Client: This site on a bacterial transcriptional regulator mixes greasy helical surface with charges of both signs. How can a minibinder cover the one while satisfying the other?

Target: MHDRSEAIHRLKIVEGHIRGIQKMLEEDAYCIDVIRQIQAVQSSLNKVSTLLLEQHLNSCVITAVQGEDPKERERVLKEISDVFEAATRV

Starting binder: RRRRRRRRRRREFVEELRLIAIENAVRQATEMFQLAVRLYFIFMSSPKASPSLKRRVERMLRRNYRRLLRVVRERRRLRRRR

Computed backbone of the complex, before any changes:
Amino acid sequence: MHDRSEAIHRLKIVEGHIRGIQKMLEEDAYCIDVIRQIQAVQSSLNKVSTLLLEQHLNSCVITAVQGEDPKERERVLKEISDVFEAATRV
Amino acid sequence: RRRRRRRRRRREFVEELRLIAIENAVRQATEMFQLAVRLYFIFMSSPKASPSLKRRVERMLRRNYRRLLRVVRERRRLRRRR
Repeated sequence: MHDRSEAIHRLKIVEGHIRGIQKMLEEDAYCIDVIRQIQAVQSSLNKVSTLLLEQHLNSCVITAVQGEDPKERERVLKEISDVFEAATRV
Repeated sequence: RRRRRRRRRRREFVEELRLIAIENAVRQATEMFQLAVRLYFIFMSSPKASPSLKRRVERMLRRNYRRLLRVVRERRRLRRRR
């Protein structure tokens, strides 16, 4: 649907970061230091989710506003509301 | 050269992790609120959006604002160490 190259790039960076965490564990790193790195990965994944949500909302909102079907507009708004609810959970 | 206060260092790390988590939550809530504002203006500027649809979008904007305020208040509380 949309250009997903940025999301894929960000996920490749996360993949490398996770491998670094695995290496830290293999080298017996202090657990709090490992947890700090896990939190950085979580933040990076949240950014990927936000990017995908923004792209989806931009596409769905524009289509719904420009469309002729009032029922589809209401359906899309409900979907948007549900997605916002899910995305703001921490 | 490293401090030998393992018990105090452990408490300090837990507090640091909490601060990092709340900073991330504020950043995410800010991004979500910014998206909700953009959605709000798109729908409010559209002649095809019904009054009920506009009210729904306004409620969604208010909900996201309240969530942002909640995490910002929590960040303030954690920074002040109440």

Consultant: It starts with two helices joined by a loop, and each variant alters the working design, the best so far. All structures and effects on binding are computed, not measured, and may be mistaken. Changes name binder residues; the partners they touch are the target's.

Client: What about Ala21Gly + Leu35Ile + Arg38Ala, in the first helix? Ala21 grazes Gln39, Leu35 rests on target Leu53, Glu54 and Phe84, and Arg38 pairs with Glu54.

Consultant: Predicted affinity falls. Gly21 and Ile35 keep their partners, but Ala38 loses the salt bridge. Glycine may also loosen the helix.

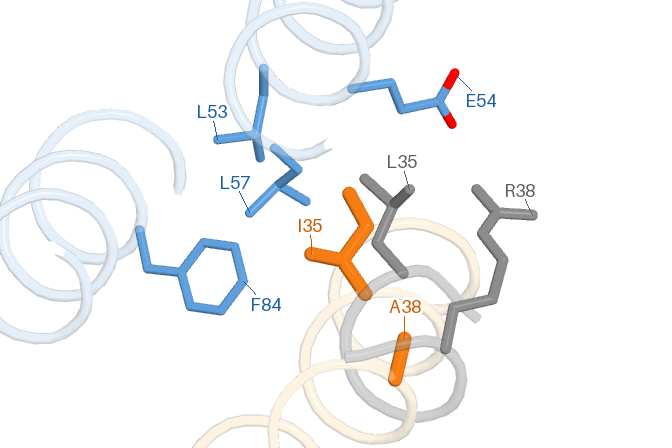
Leu35Ile and Arg38Ala by target Leu53, Glu54 and Phe84, with old side chains gray, new ones orange and target residues blue. In every panel, a dashed line is a polar contact in that particular model; the discussion ignores those that don't recur across predictions.

Client: And Leu17His + Ser46Glu + Arg67Ala? Leu17 covers target Ile32, Ile35 and Arg36, loop residue Ser46 brushes Val65, and second-helix Arg67 hydrogen-bonds to Thr88.

Consultant: This scores far below the start, with no reliable placement. Histidine may suit that isoleucine patch poorly.

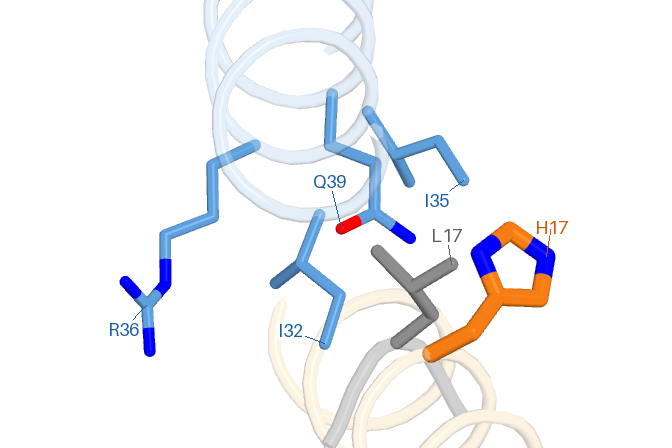
Leu17His near target Ile32, Ile35 and Arg36.

Client: Glu31Ala + Arg38Val + Ser50Ala? Glu31 engages Lys47 and Thr50, Arg38 bridges to Glu54, and Ser50, in the loop, skims Glu74.

Consultant: Predicted affinity falls sharply, and the binding mode is uncertain. Removing both salt bridges together could be responsible.

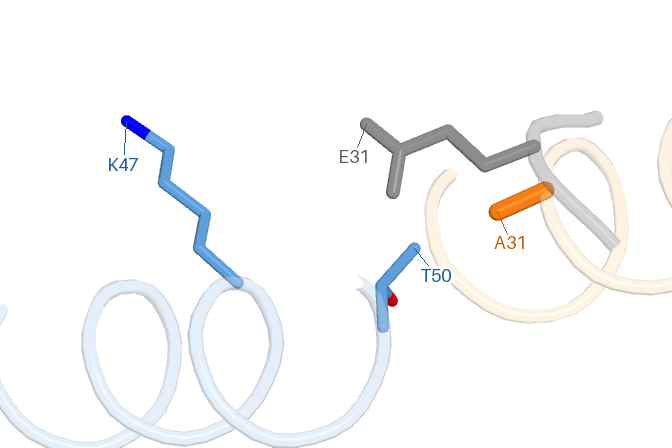
Glu31Ala near target Lys47 and Thr50.

Client: Phe13Glu + Met32Ile? Phe13 leans on target Ile32, and Met32 on target Thr50, Leu53 and Thr88.

Consultant: The pair is predicted to improve binding and enters the working design. Glu13 hydrogen-bonds to Tyr30, while binder Ile32 meets Phe84 and Thr88. Either the polar bond or the compact hydrophobe could be helping.

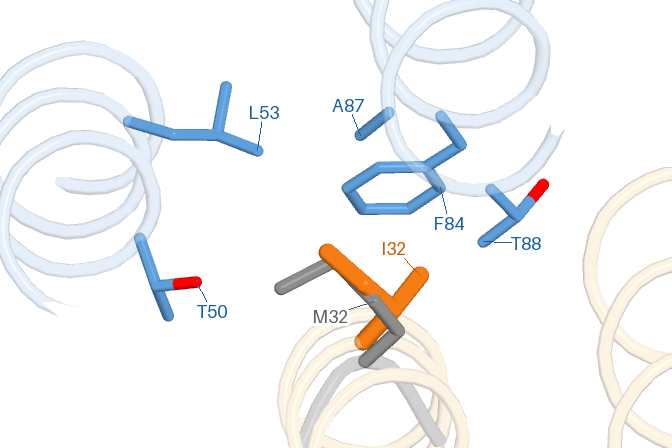
Met32Ile among target Thr50, Leu53, Phe84 and Thr88.

Client: Leu17Arg + Gln28Ala + Leu53Ser? Leu17 covers the isoleucine patch, Gln28 touches Asn46, and binder Leu53 lies against Glu74 and Leu77.

Consultant: It is predicted to bind much worse, without a dependable pose. Arginine would bring charge onto greasy surface beside Arg36, and the other changes shrink contacting side chains.

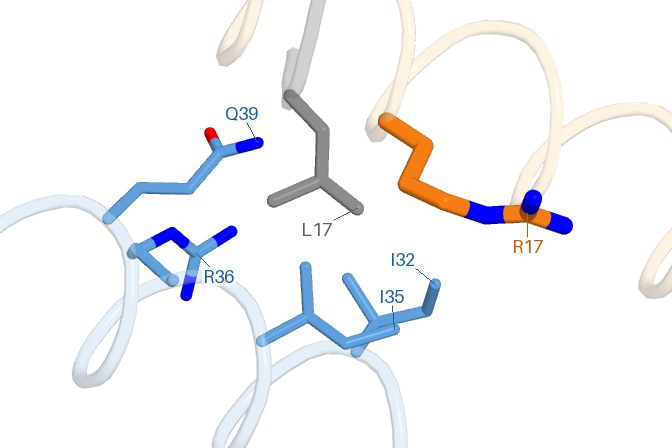
Leu17Arg near target Ile32, Ile35 and Arg36.

Client: Gln28Phe + Glu31Asp + Arg38Leu? These currently touch Asn46, touch Thr50, and graze Glu54 and Asn58, respectively.

Consultant: Predicted affinity holds level, so the working design stays. Phe28 keeps Asn46, Asp31 pairs with Lys47, and Leu38 makes little contact. Arg38 appears dispensable here.

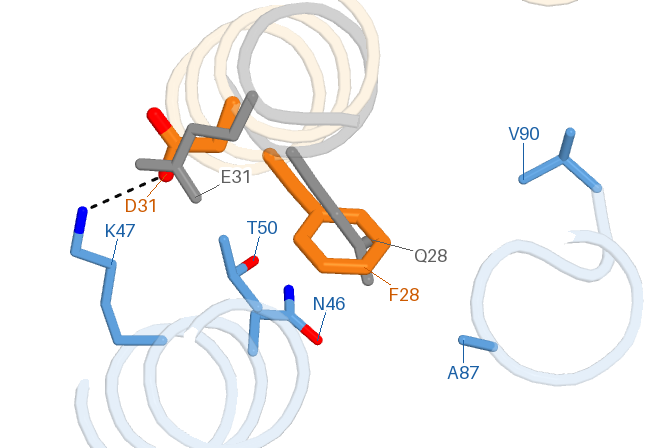
Gln28Phe and Glu31Asp by target Asn46, Lys47 and Thr50.

Client: Leu35Asn + Asn64Thr? Leu35 nestles among target Leu53, Glu54, Leu57 and Phe84, which Asn64 only brushes.

Consultant: Predicted affinity falls steeply, and no trustworthy complex emerges. Burying an amide among hydrophobes probably sacrifices hydration for little return.

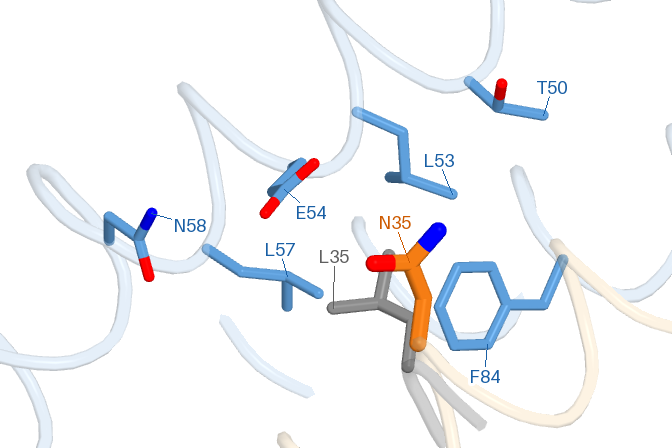
Leu35Asn among target Leu53, Leu57 and Phe84.

Client: Leu17Phe + Arg27Tyr? Leu17 spans target Ile32, Ile35, Arg36 and Gln39; Arg27 skims Ser43 and Lys47.

Consultant: This scores well below the working design. Tyr27 reaches Lys47, but Phe17 retains only Ile35 and a backbone hydrogen bond with Gln39. Shape seemingly matters alongside greasiness.

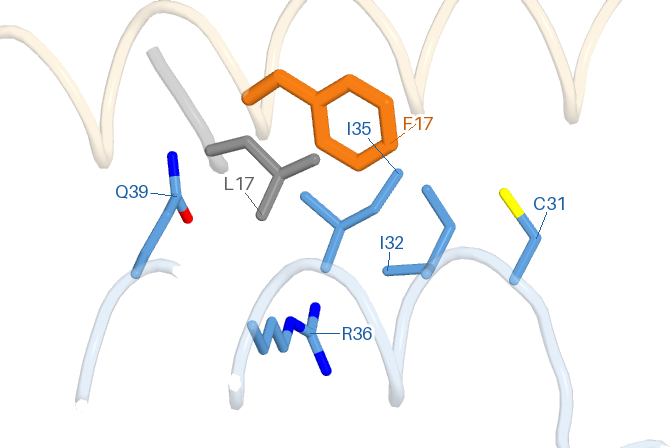
Leu17Phe by target Ile32, Ile35, Arg36 and Gln39.

Client: Glu13Val + Lys48Met + Arg67Thr? Glu13 bonds to Tyr30, loop residue Lys48 to Glu68, and Arg67 to Thr88.

Consultant: These are predicted to impair binding. Val13 touches target Ile32, Met48 meets Pro70 and Arg73, and Thr67 disengages. The new packing apparently cannot repay the lost polar bonds.

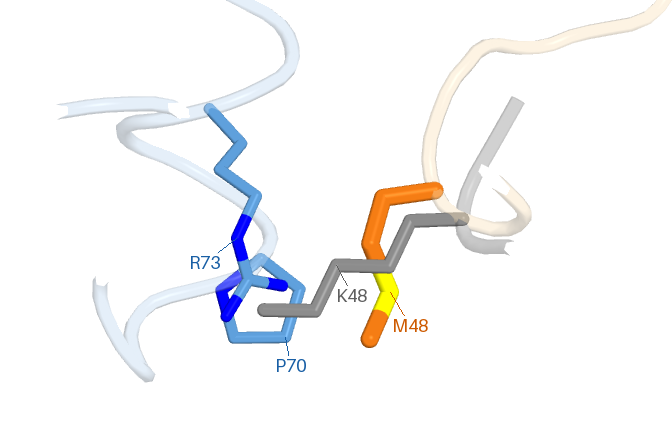
Lys48Met by target Pro70 and Arg73, with the old binder overlaid on the new pose.

Client: Glu16Arg + Leu35Arg? Glu16 pairs with Arg36, and Leu35 fills the hollow by Leu57 and Phe84.

Consultant: Predicted affinity falls heavily, leaving the pose unresolved. Arg16 would face a like charge, and Arg35 would bury one.

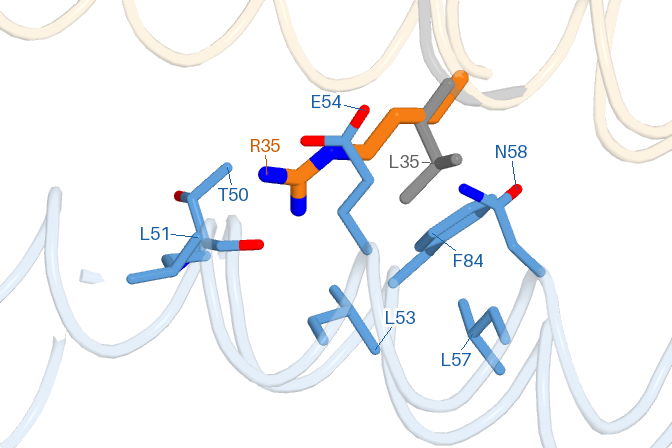
Leu35Arg near target Leu53, Leu57 and Phe84, with the variant overlaid on the earlier pose.

Client: Gln28Tyr + Met60Ile + Arg63Lys? Gln28 touches Asn46; in the second helix, Met60 touches Phe84 and Arg63 pairs with Glu85.

Consultant: Predicted affinity rises, and all three carry forward. Tyr28 adds Thr50 and Ile60 adds Glu85, while Lys63 lets go. Broader packing may outweigh the lost salt bridge.

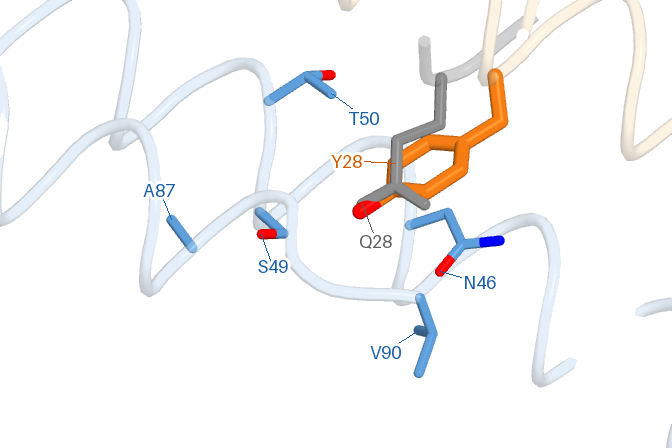
Gln28Tyr by target Asn46 and Thr50.

Client: Ile42Met + Phe43Tyr + Ile60Thr? Ile42 sits on Val61, Phe43 on Leu77, and Ile60 on Phe84 and Glu85.

Consultant: It scores about the same and is not kept. The binder shifts: Met42 adds Ile62, and Tyr43 hydrogen-bonds to the backbone of Arg73 and Leu77, but Thr60 merely grazes Ser81. Gains and losses may cancel.

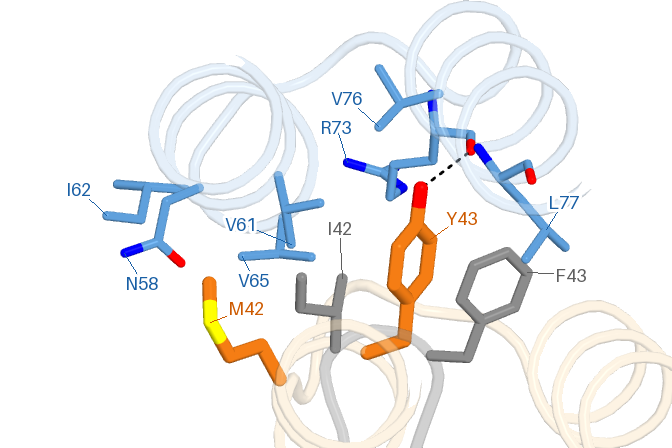
Phe43Tyr and Ile42Met by target Val61, Ile62, Arg73 and Leu77.

Client: Glu16Leu + Glu31Ser + Ile32Arg? The glutamates pair with Arg36 and Lys47, and binder Ile32 covers Thr50, Phe84 and Thr88.

Consultant: The variant is predicted to bind worse. Both salt bridges vanish, and Arg32 turns to Ser49 and target Leu53. Its hydrogen bond to Ser49 seems poor compensation.

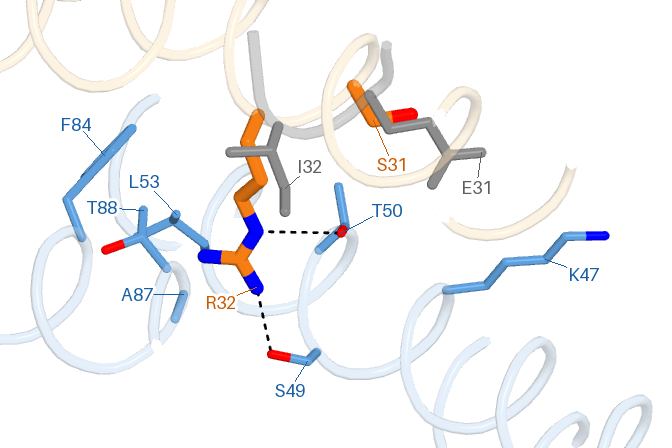
Ile32Arg and Glu31Ser by target Lys47, Ser49, Leu53 and Phe84.

Client: Tyr28Pro + Leu53Phe? Tyr28 lies over Asn46 and Thr50, and binder Leu53 against Glu74 and Lys78.

Consultant: This scores far below the working design. Pro28 keeps only Asn46, and Phe53 moves to Leu77. Proline lacks a backbone NH and probably distorts the first helix.

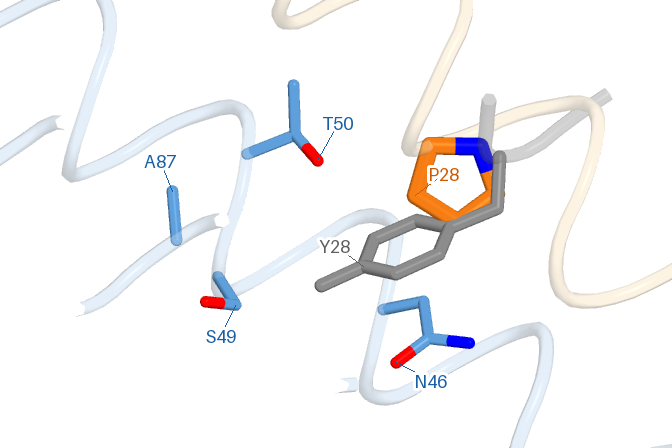
Tyr28Pro by target Asn46 and Thr50.

Client: Tyr28Phe + Glu31Asp + Arg67Val? Tyr28 covers Asn46 and Thr50, Glu31 engages Lys47 and Thr50, and Arg67 bonds to Thr88's backbone.

Consultant: Predicted affinity is essentially unchanged, so nothing is adopted. Phe28 adds Ala87, Asp31 keeps only packing on Thr50, and Val67 rests on Thr88. The tyrosine hydroxyl looks optional.

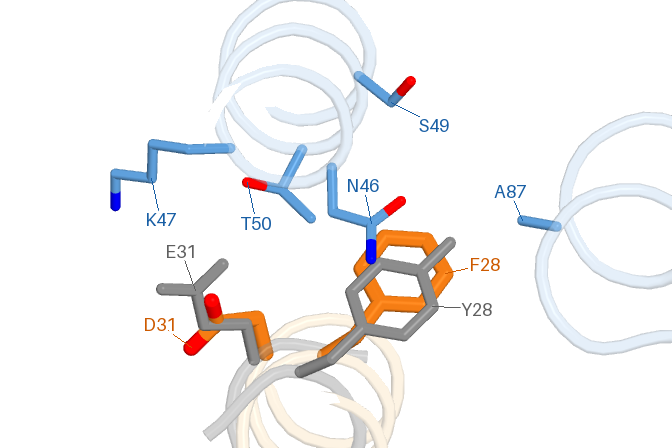
Tyr28Phe and Glu31Asp by target Asn46, Thr50 and Ala87.

Client: And Tyr28Phe + Glu31Asp + Arg82Gln, where terminal Arg82 has no lasting partner?

Consultant: It scores level with the working design, which stays. Phe28 meets Asn46, Ser49 and Ala87, Asp31 pairs with Lys47, and Gln82 remains free. The shorter acid can apparently still reach.

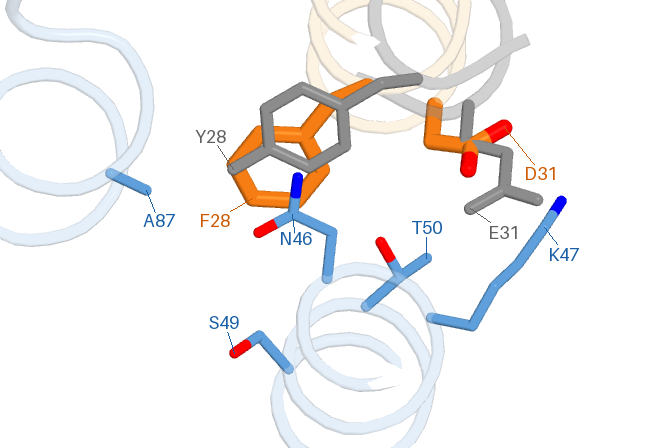
Tyr28Phe and Glu31Asp by target Asn46, Lys47, Ser49 and Ala87.

Client: Leu39Tyr + Ser50Gly? Leu39 contacts Ile80 and Phe84, and Ser50 hydrogen-bonds to Glu74.

Consultant: Together they are predicted to impair binding. Tyr39 trades Phe84 for Leu77, and Gly50 loses the bond. An oversized ring or a floppier loop could explain it.

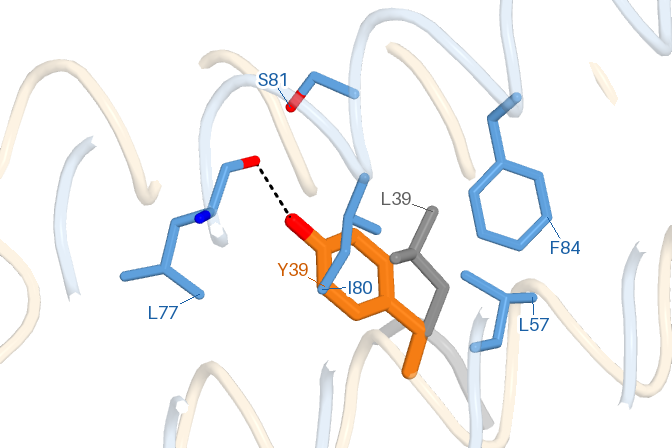
Leu39Tyr among target Leu77, Ile80 and Phe84.

Client: Arg27Glu + Glu31Asp + Leu53Gln? Arg27 skims Ser43, Glu31 engages Lys47 and Thr50, and binder Leu53 touches Glu74 and Lys78.

Consultant: This scores above the working design and replaces it. Glu27 joins Asp31 in pairing with Lys47, while Gln53 hydrogen-bonds to Glu74 and rests on Leu77. Better polar matching is a plausible reason.

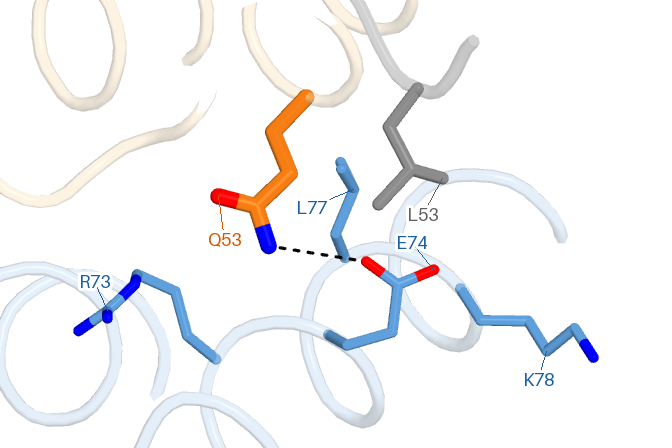
Leu53Gln by target Glu74, Leu77 and Lys78.

Client: Glu27Arg + Arg38Leu + Arg67Trp? Glu27 pairs with Lys47, Arg38 with Glu54, and Arg67 bonds to Thr88's backbone.

Consultant: Predicted affinity barely moves, and the variant is set aside. Arg27 only grazes Ser43, Leu38 finds Leu57, and Trp67 lies on Thr88. Packing may offset the lost polar bonds, or those bonds may contribute little.

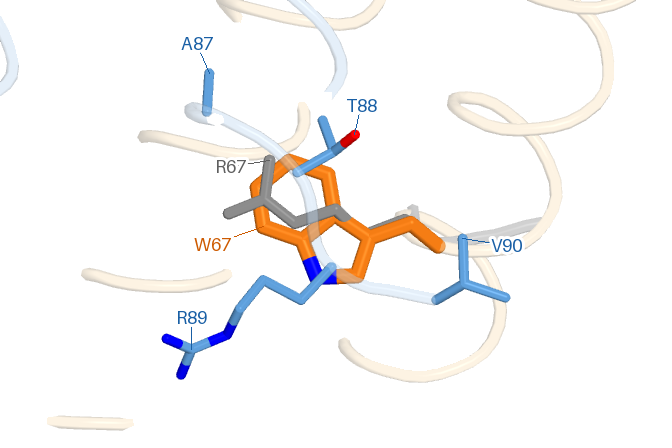
Arg67Trp by target Ala87 and Thr88.

Client: Which design is best overall?

Consultant: The one carrying Phe13Glu + Arg27Glu + Gln28Tyr + Glu31Asp + Met32Ile + Leu53Gln + Met60Ile + Arg63Lys. It is predicted to bind far better than the start, with a confidently modelled interface.

Final binder: RRRRRRRRRRREEVEELRLIAIENAVEYATDIFQLAVRLYFIFMSSPKASPSQKRRVERILRKNYRRLLRVVRERRRLRRRR

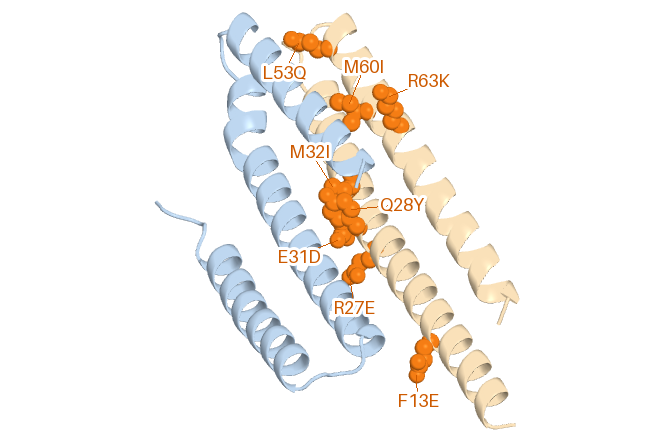
The final complex, with the target pale blue, the binder pale orange and side chains differing from the start as orange spheres.

Client: What does this target want, then?

Consultant: Changes came in groups, so single-position lessons are inferences. The predictions favor leucine at binder position 17, against target Ile32 and Ile35, and aliphatic side chains at 32, 35, 39 and 60 around Phe84, with leucine at 35 and 39. An aromatic ring suits 28, over Asn46.

Around that core, they favor acids at 16 and 31, facing Arg36 and Lys47, and hydrogen-bonding partners at 13 for Tyr30 and 53 for Glu74. Positions 27, 38 and 67 look more forgiving. They disfavor polar or aromatic replacements at 17, polar or charged ones at 35, and proline within the first helix.